Fitting a minibinder to a DinB-like protein

A surface that mixes polar and oily groups poses a double problem: a partner must cover the hydrocarbon while making up for the hydrogen bonds to water that it displaces. This site on a bacterial DinB-like domain-containing protein is such a surface, with aliphatic, aromatic and charged side chains spread over helices and loops. The binder is an 81-residue miniprotein. Structures and binding outcomes here are computed predictions, not experimental measurements.

Target: MNEVERILDQLKRAFEGNAWHGPAVEEVLADVTAEQAAAKPIPDAHSIWELTLHIAAWESAGTRRLRGDRAQLTPEEDYPPVTDTSEAAWQETRNHLERTHEEFQQEISKLQDSQLDEPVLESMSSVYRTLHGIIQHDLYHAGQIAILKKAF

Starting binder: PPDIIDTFKNPEDLLELLYAQFQAYYSASGDDPDFPNFPDNPFSFEEFDELFSKFDDLDDGETDDLKPLVDELLYLLLVDP

Each round makes one or two replacements in the template, the best design so far. Replacements always refer to the binder.

Round one makes Phe8Glu and Asp13Gln. Phe8, in a binder loop, lies against target Ile42, Ile147, Lys150 and Ala151; Asp13, in the first helix, has no lasting contact. One would expect this variant to bind far more weakly than the template. No reliable pose emerges. A carboxylate is costly to bury among hydrocarbon groups, which makes Phe8Glu the likelier cause, though the two changes are not separated.

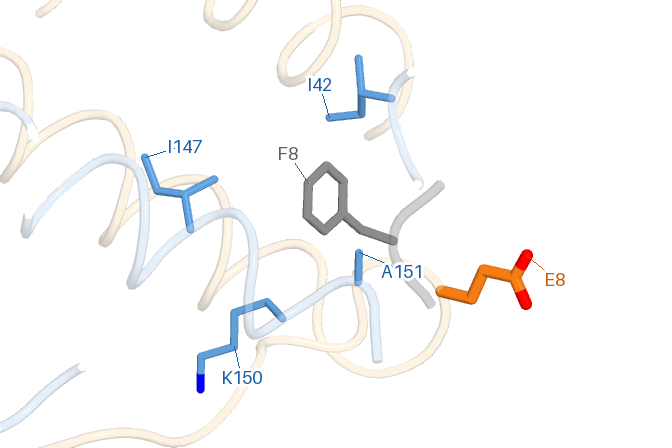
Phe8Glu, laid onto the earlier pose, by target Ile42, Ile147, Lys150 and Ala151, with the old side chain gray, the new one orange and target residues blue. These views use one predicted model apiece and draw its polar contacts as dashes; a bond that most other predictions lack is treated as absent in the text.

Round two combines Ala24Ile, in the first helix, with Pro33Tyr, in the following loop. Neither original residue touches the target consistently. The prediction is a large improvement on the template. Ile24 meets target His21, Leu139 and Tyr140, while Tyr33 rests on target His132 and Gln136. The backbones of binder residues 31, 33 and 34 now hydrogen-bond to target Arg129, although some contacts with target Met124 and Ser125 disappear. Added nonpolar burial and a reseated loop may both contribute. The pair becomes part of the template.

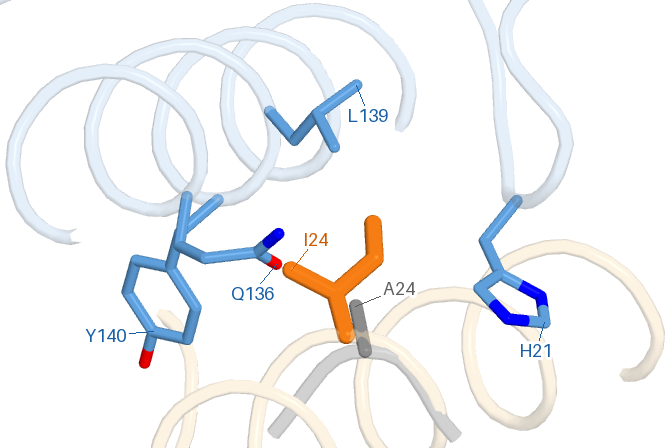
Ala24Ile with target His21, Gln136, Leu139 and Tyr140.

Round three pairs two loop replacements, Phe35His and Asp80Arg. Phe35 now lies across target Gln136, His137 and Tyr140, and Asp80 hydrogen-bonds to target Tyr79. With these in place, the target is predicted to be engaged less well than by the template. His35 touches only target Gly133, and Arg80 finds no steady partner. Either the lost aromatic packing or the lost hydrogen bond could be responsible.

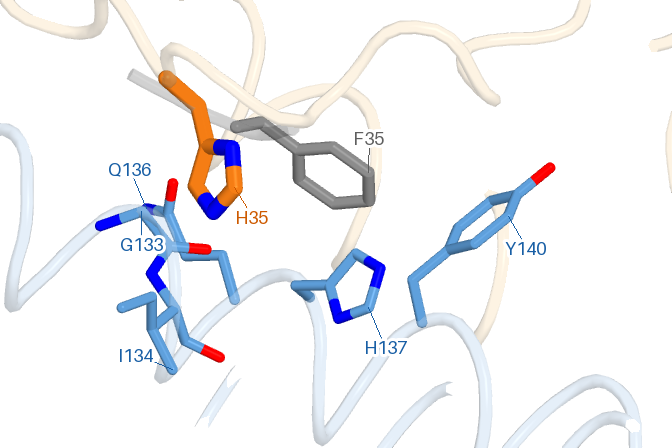
Phe35His with target Gly133, Ile134, Gln136, His137 and Tyr140.

Round four makes Asn37Glu alone, in a loop where the asparagine hydrogen-bonds to target Asp78. The computed effect on binding is detrimental. Glu37 bonds to target His54, His137 and His141, but brings its negative charge close to that of Asp78, and binder Asp31 and Tyr33 lose their backbone bonds to target Arg129. Repulsion and a disturbed loop seem to outweigh the new bonds.

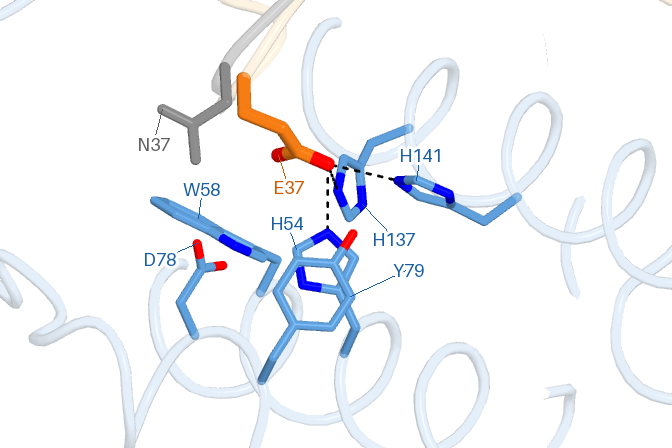
Asn37Glu with target His54, Trp58, Asp78, Tyr79, His137 and His141.

Round five introduces Phe8Tyr and Leu77Val. Phe8 occupies the patch around target Ile147, and Leu77, in the third helix, bonds through its backbone to target Gln144. One would expect tighter binding than with the template. Tyr8 stays against target Ile147, Lys150 and Ala151 and adds a hydrogen bond to the backbone of Ile147; Val77 keeps the bond to Gln144. A ring that also offers a hydroxyl is a plausible explanation, but the valine may contribute. Both are carried forward.

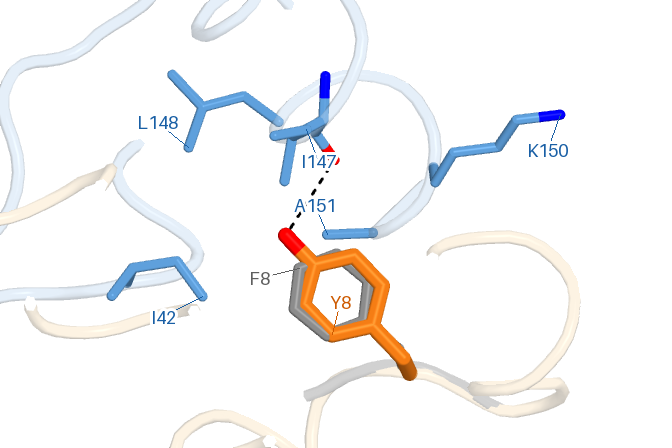
Phe8Tyr with target Ile42, Ile147, Leu148, Lys150 and Ala151.

Round six makes Glu50Asp in the second helix, where the glutamate has no regular contact with the target. The prediction is essentially no change from the template, which is retained. Asp50 also finds no partner, and shortening an acid away from the interface presumably matters little.

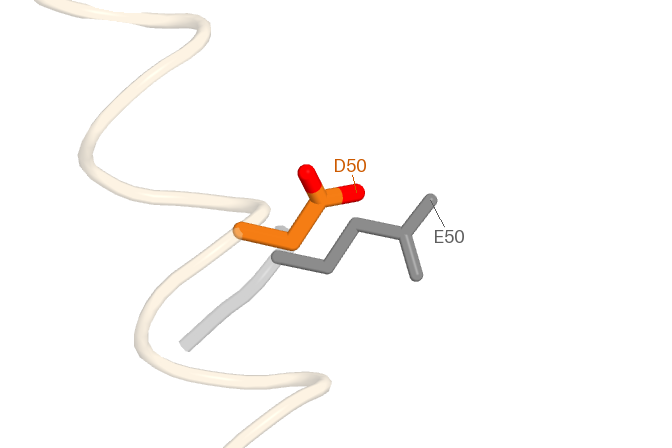
Glu50Asp, with no target residue near enough to be drawn.

Round seven joins Phe35His to Pro81Thr. Phe35 covers target Gln136, His137 and Tyr140, whereas the terminal Pro81 only grazes target Tyr79. With both in place, the modelled binder engages the target less well than the template does. His35 again touches just target Gly133, Thr81 brushes target Tyr140 and Gln144, and binder Asn37 loses its bond to target Asp78. The recurrence suggests that the smaller, more polar imidazole is a poor substitute for a phenyl ring here.

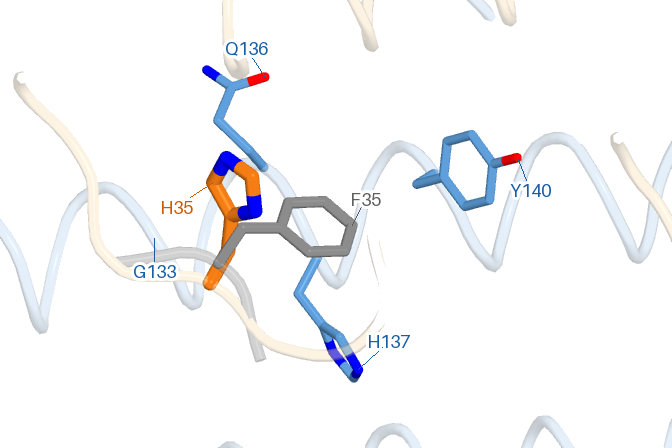
Phe35His with target Gly133, Gln136, His137 and Tyr140.

Round eight makes Ala28Thr and Asp34Asn. Ala28, in the first helix, touches target Gln136. Asp34, in the loop, hydrogen-bonds to target Ser125 and pairs backbone to backbone with target Arg129. The predicted effect on binding is strongly detrimental. Thr28 still meets Gln136, but Asn34 holds no steady contact, and binder Asp31 also lets go of Arg129. The carboxylate may anchor this loop better than an amide can, although the bulkier threonine could also displace it.

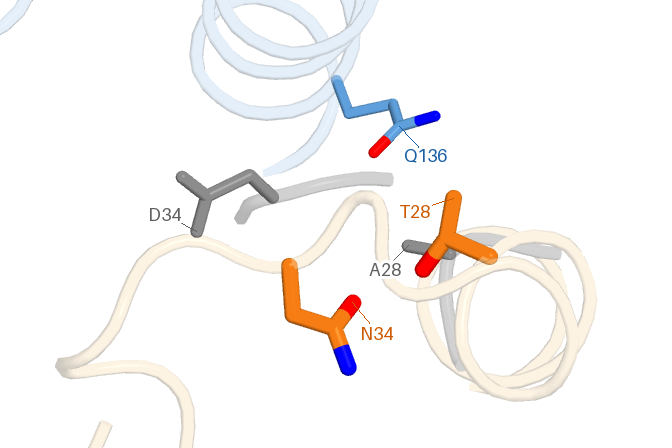
Asp34Asn and Ala28Thr with target Gln136, the old binder laid onto the new pose.

Round nine combines Ile4Phe and Ile24Met. Ile4, in the opening loop, touches target Ile42, and Ile24 sits among target His21, Leu139 and Tyr140. One would expect this variant to bind more weakly than the template. Phe4 keeps its partner. Met24 retains Leu139 and Tyr140 but trades His21 for target Gln136, and binder Gln23 stops packing against His21. A branched side chain may fill this spot better than a flexible one, though Phe4 could share the cost.

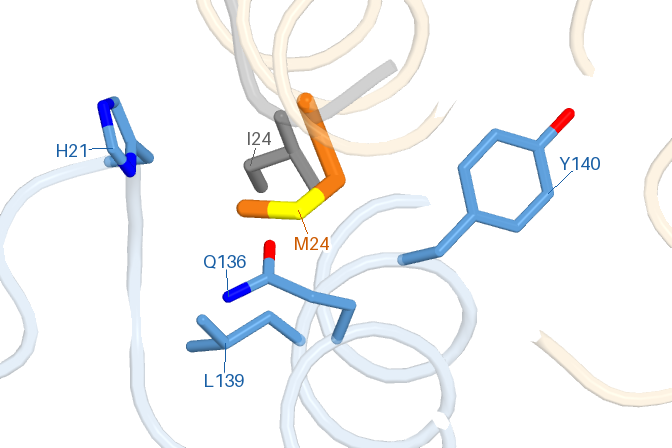
Ile24Met with target His21, Gln136, Leu139 and Tyr140.

Round ten makes Phe35Ser and Leu78Trp. Phe35 rests on target Gln136, His137 and Tyr140; binder Leu78, in the third helix, fits against target Gln144, Ile147 and Leu148. The prediction is a large regression from the template, and the variant cannot be placed with confidence. Serine would remove most of one packing surface and tryptophan might overfill another, so either could be the cause.

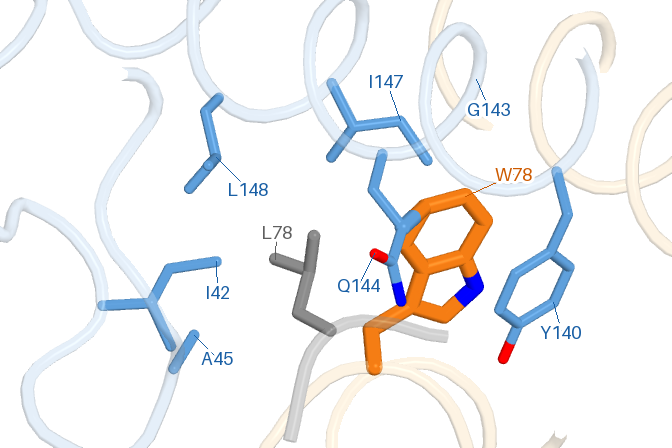
Leu78Trp with target Ile42, Ala45, Tyr140, Gly143, Gln144, Ile147 and Leu148.

Round eleven makes Gln23Asn in the first helix, where the glutamine both touches and hydrogen-bonds to target His21. With Asn23 in place, the target is predicted to be engaged about as well as by the template, which stays unchanged. The shorter amide keeps the packing but not the bond, while binder Ile24 and Asp32 gain backbone bonds to target Gln136 and Arg129, respectively. The lost bond is apparently minor or compensated.

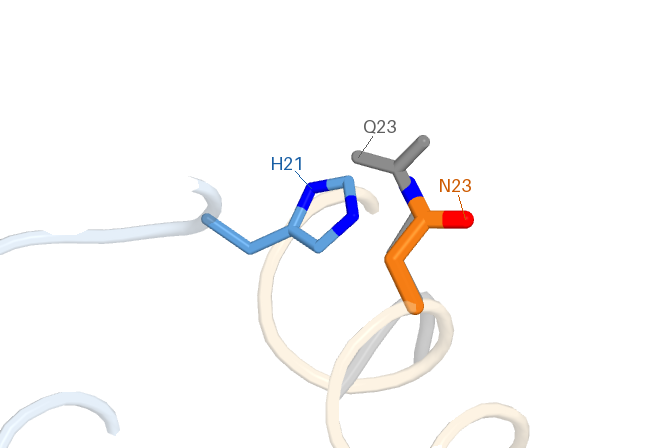
Gln23Asn with target His21.

Round twelve makes Gln21Arg and Ser27Arg, both in the first helix. Binder Gln21 hydrogen-bonds to the backbone of target Tyr140 and lies against that residue and target Gly143; Ser27 skims target His21 and Gln136. The computed effect on binding is strongly unfavorable. Arg21 keeps its hold on Tyr140 but leaves Gly143, Arg27 scarcely reaches His21, and binder Gln23 loses His21 altogether. Two large cations may be hard to accommodate, but the contacts do not fully explain so large a loss.

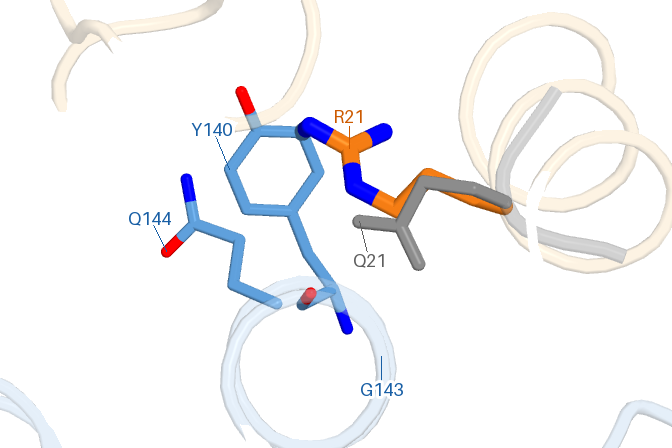
Gln21Arg with target Tyr140, Gly143 and Gln144.

Round thirteen pairs Gln21Met with Pro36Trp. Gln21 supplies the bond to the backbone of target Tyr140, and Pro36, in the loop, nestles against target Trp58 and His137. One would expect far weaker binding than with the template. Met21 spreads over target Tyr140, Gly143, Gln144 and Ile147 but loses the hydrogen bond, and Trp36 makes no lasting contact. The missing polar partner and the loss of proline's compact, rigid ring are both plausible causes.

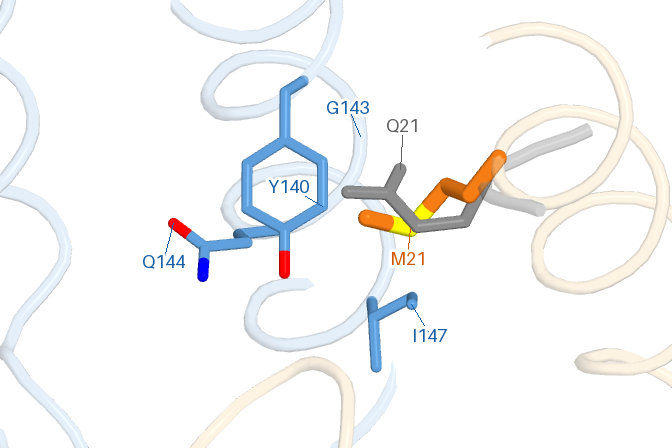
Gln21Met with target Tyr140, Gly143, Gln144 and Ile147.

Round fourteen makes Asn37Lys, replacing the amide that bonds to target Asp78. The prediction is a regression from the template. Despite its complementary charge, Lys37 forms no steady contact, and binder Asp31, Tyr33 and Asp34 each lose an interaction, even as Phe35 gains some. Since glutamate also fares worse, this position probably depends on the length and geometry of asparagine more than on charge.

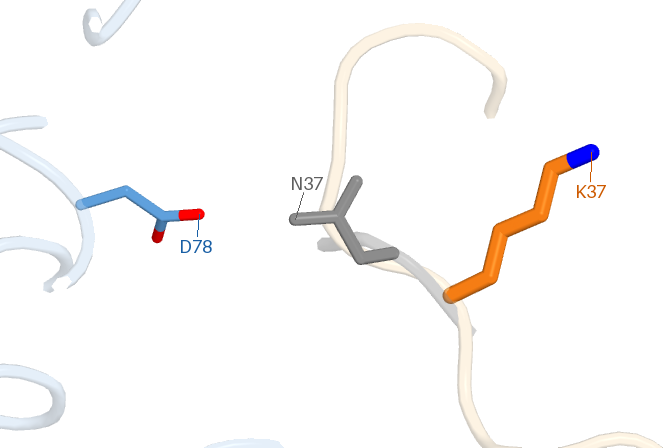
Asn37Lys with target Asp78.

Round fifteen makes Tyr25Met in the first helix, where the tyrosine leans on target Tyr140. With Met25 in place, the target is predicted to be engaged better than by the template. Methionine keeps that contact, and binder Val77 gains a backbone bond to Tyr140, while binder Thr7 loses target Ile42 and Gln23 loses its bond to target His21. A slimmer, flexible side chain may let neighboring groups settle around Tyr140. Met25 joins the template.

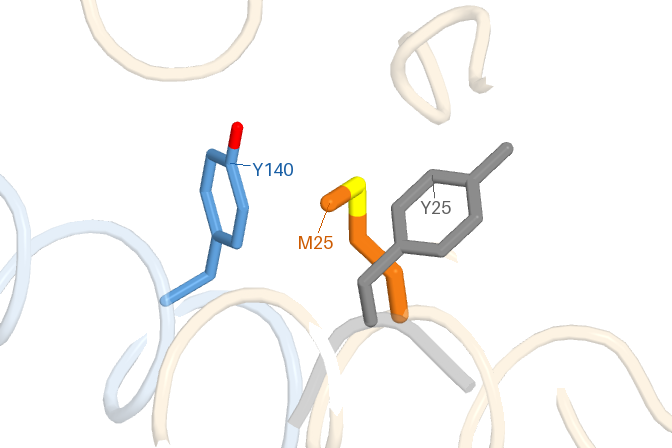
Tyr25Met with target Tyr140.

Round sixteen combines Phe35His and Asn37Glu, replacing the ring on target Gln136, His137 and Tyr140 and the amide bonded to target Asp78. The predicted effect on binding is detrimental. His35 has no steady partner, and Glu37 bonds to target His54 but again sits near the like charge of Asp78. The liabilities inferred earlier appear to persist together.

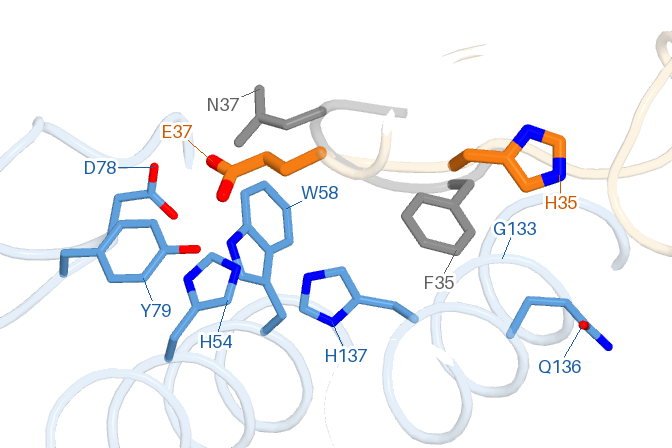
Phe35His and Asn37Glu with target His54, Trp58, Asp78, Tyr79, Gly133, Gln136 and His137.

The best design overall is the template from round fifteen, carrying Phe8Tyr, Ala24Ile, Tyr25Met, Pro33Tyr and Leu77Val. Its modelled interface is confident, and it is predicted to bind far better than the starting binder.

Final binder: PPDIIDTYKNPEDLLELLYAQFQIMYSASGDDYDFPNFPDNPFSFEEFDELFSKFDDLDDGETDDLKPLVDELLYLVLVDP

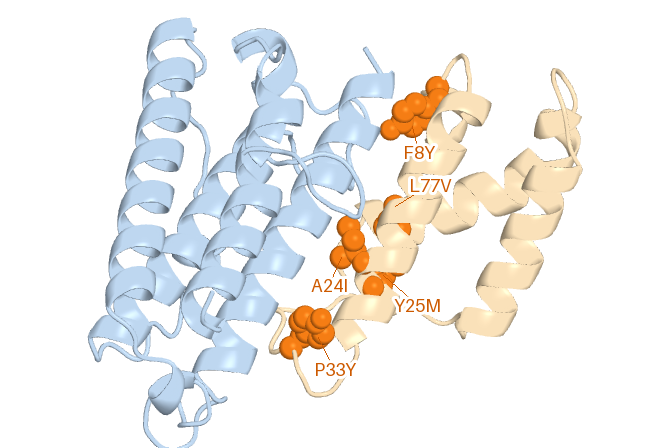
The whole final complex, with the target pale blue, the binder pale orange and side chains that differ from the start as orange spheres.

For this target, the predictions favor nonpolar cover held in place by well-fitted polar groups. Around target Ile147, that means an aromatic residue at binder position 8, with tyrosine adding a backbone bond, and leucines at 17 and 78. Around target Tyr140, it means glutamine at 21, isoleucine at 24 and methionine at 25. In the binder loop, the preferred set is Tyr33 and Asp34 beside target Arg129, Phe35 and Pro36 against target His137, and Asn37 facing target Asp78. Binder positions 23 and 50 tolerate conservative shortening.

The predictions most directly disfavor glutamate or lysine at binder position 37. They also argue against an acid at 8, histidine or serine at 35, asparagine at 34, arginine or methionine at 21, and tryptophan at 36 or 78, though these come from paired replacements and remain less certain.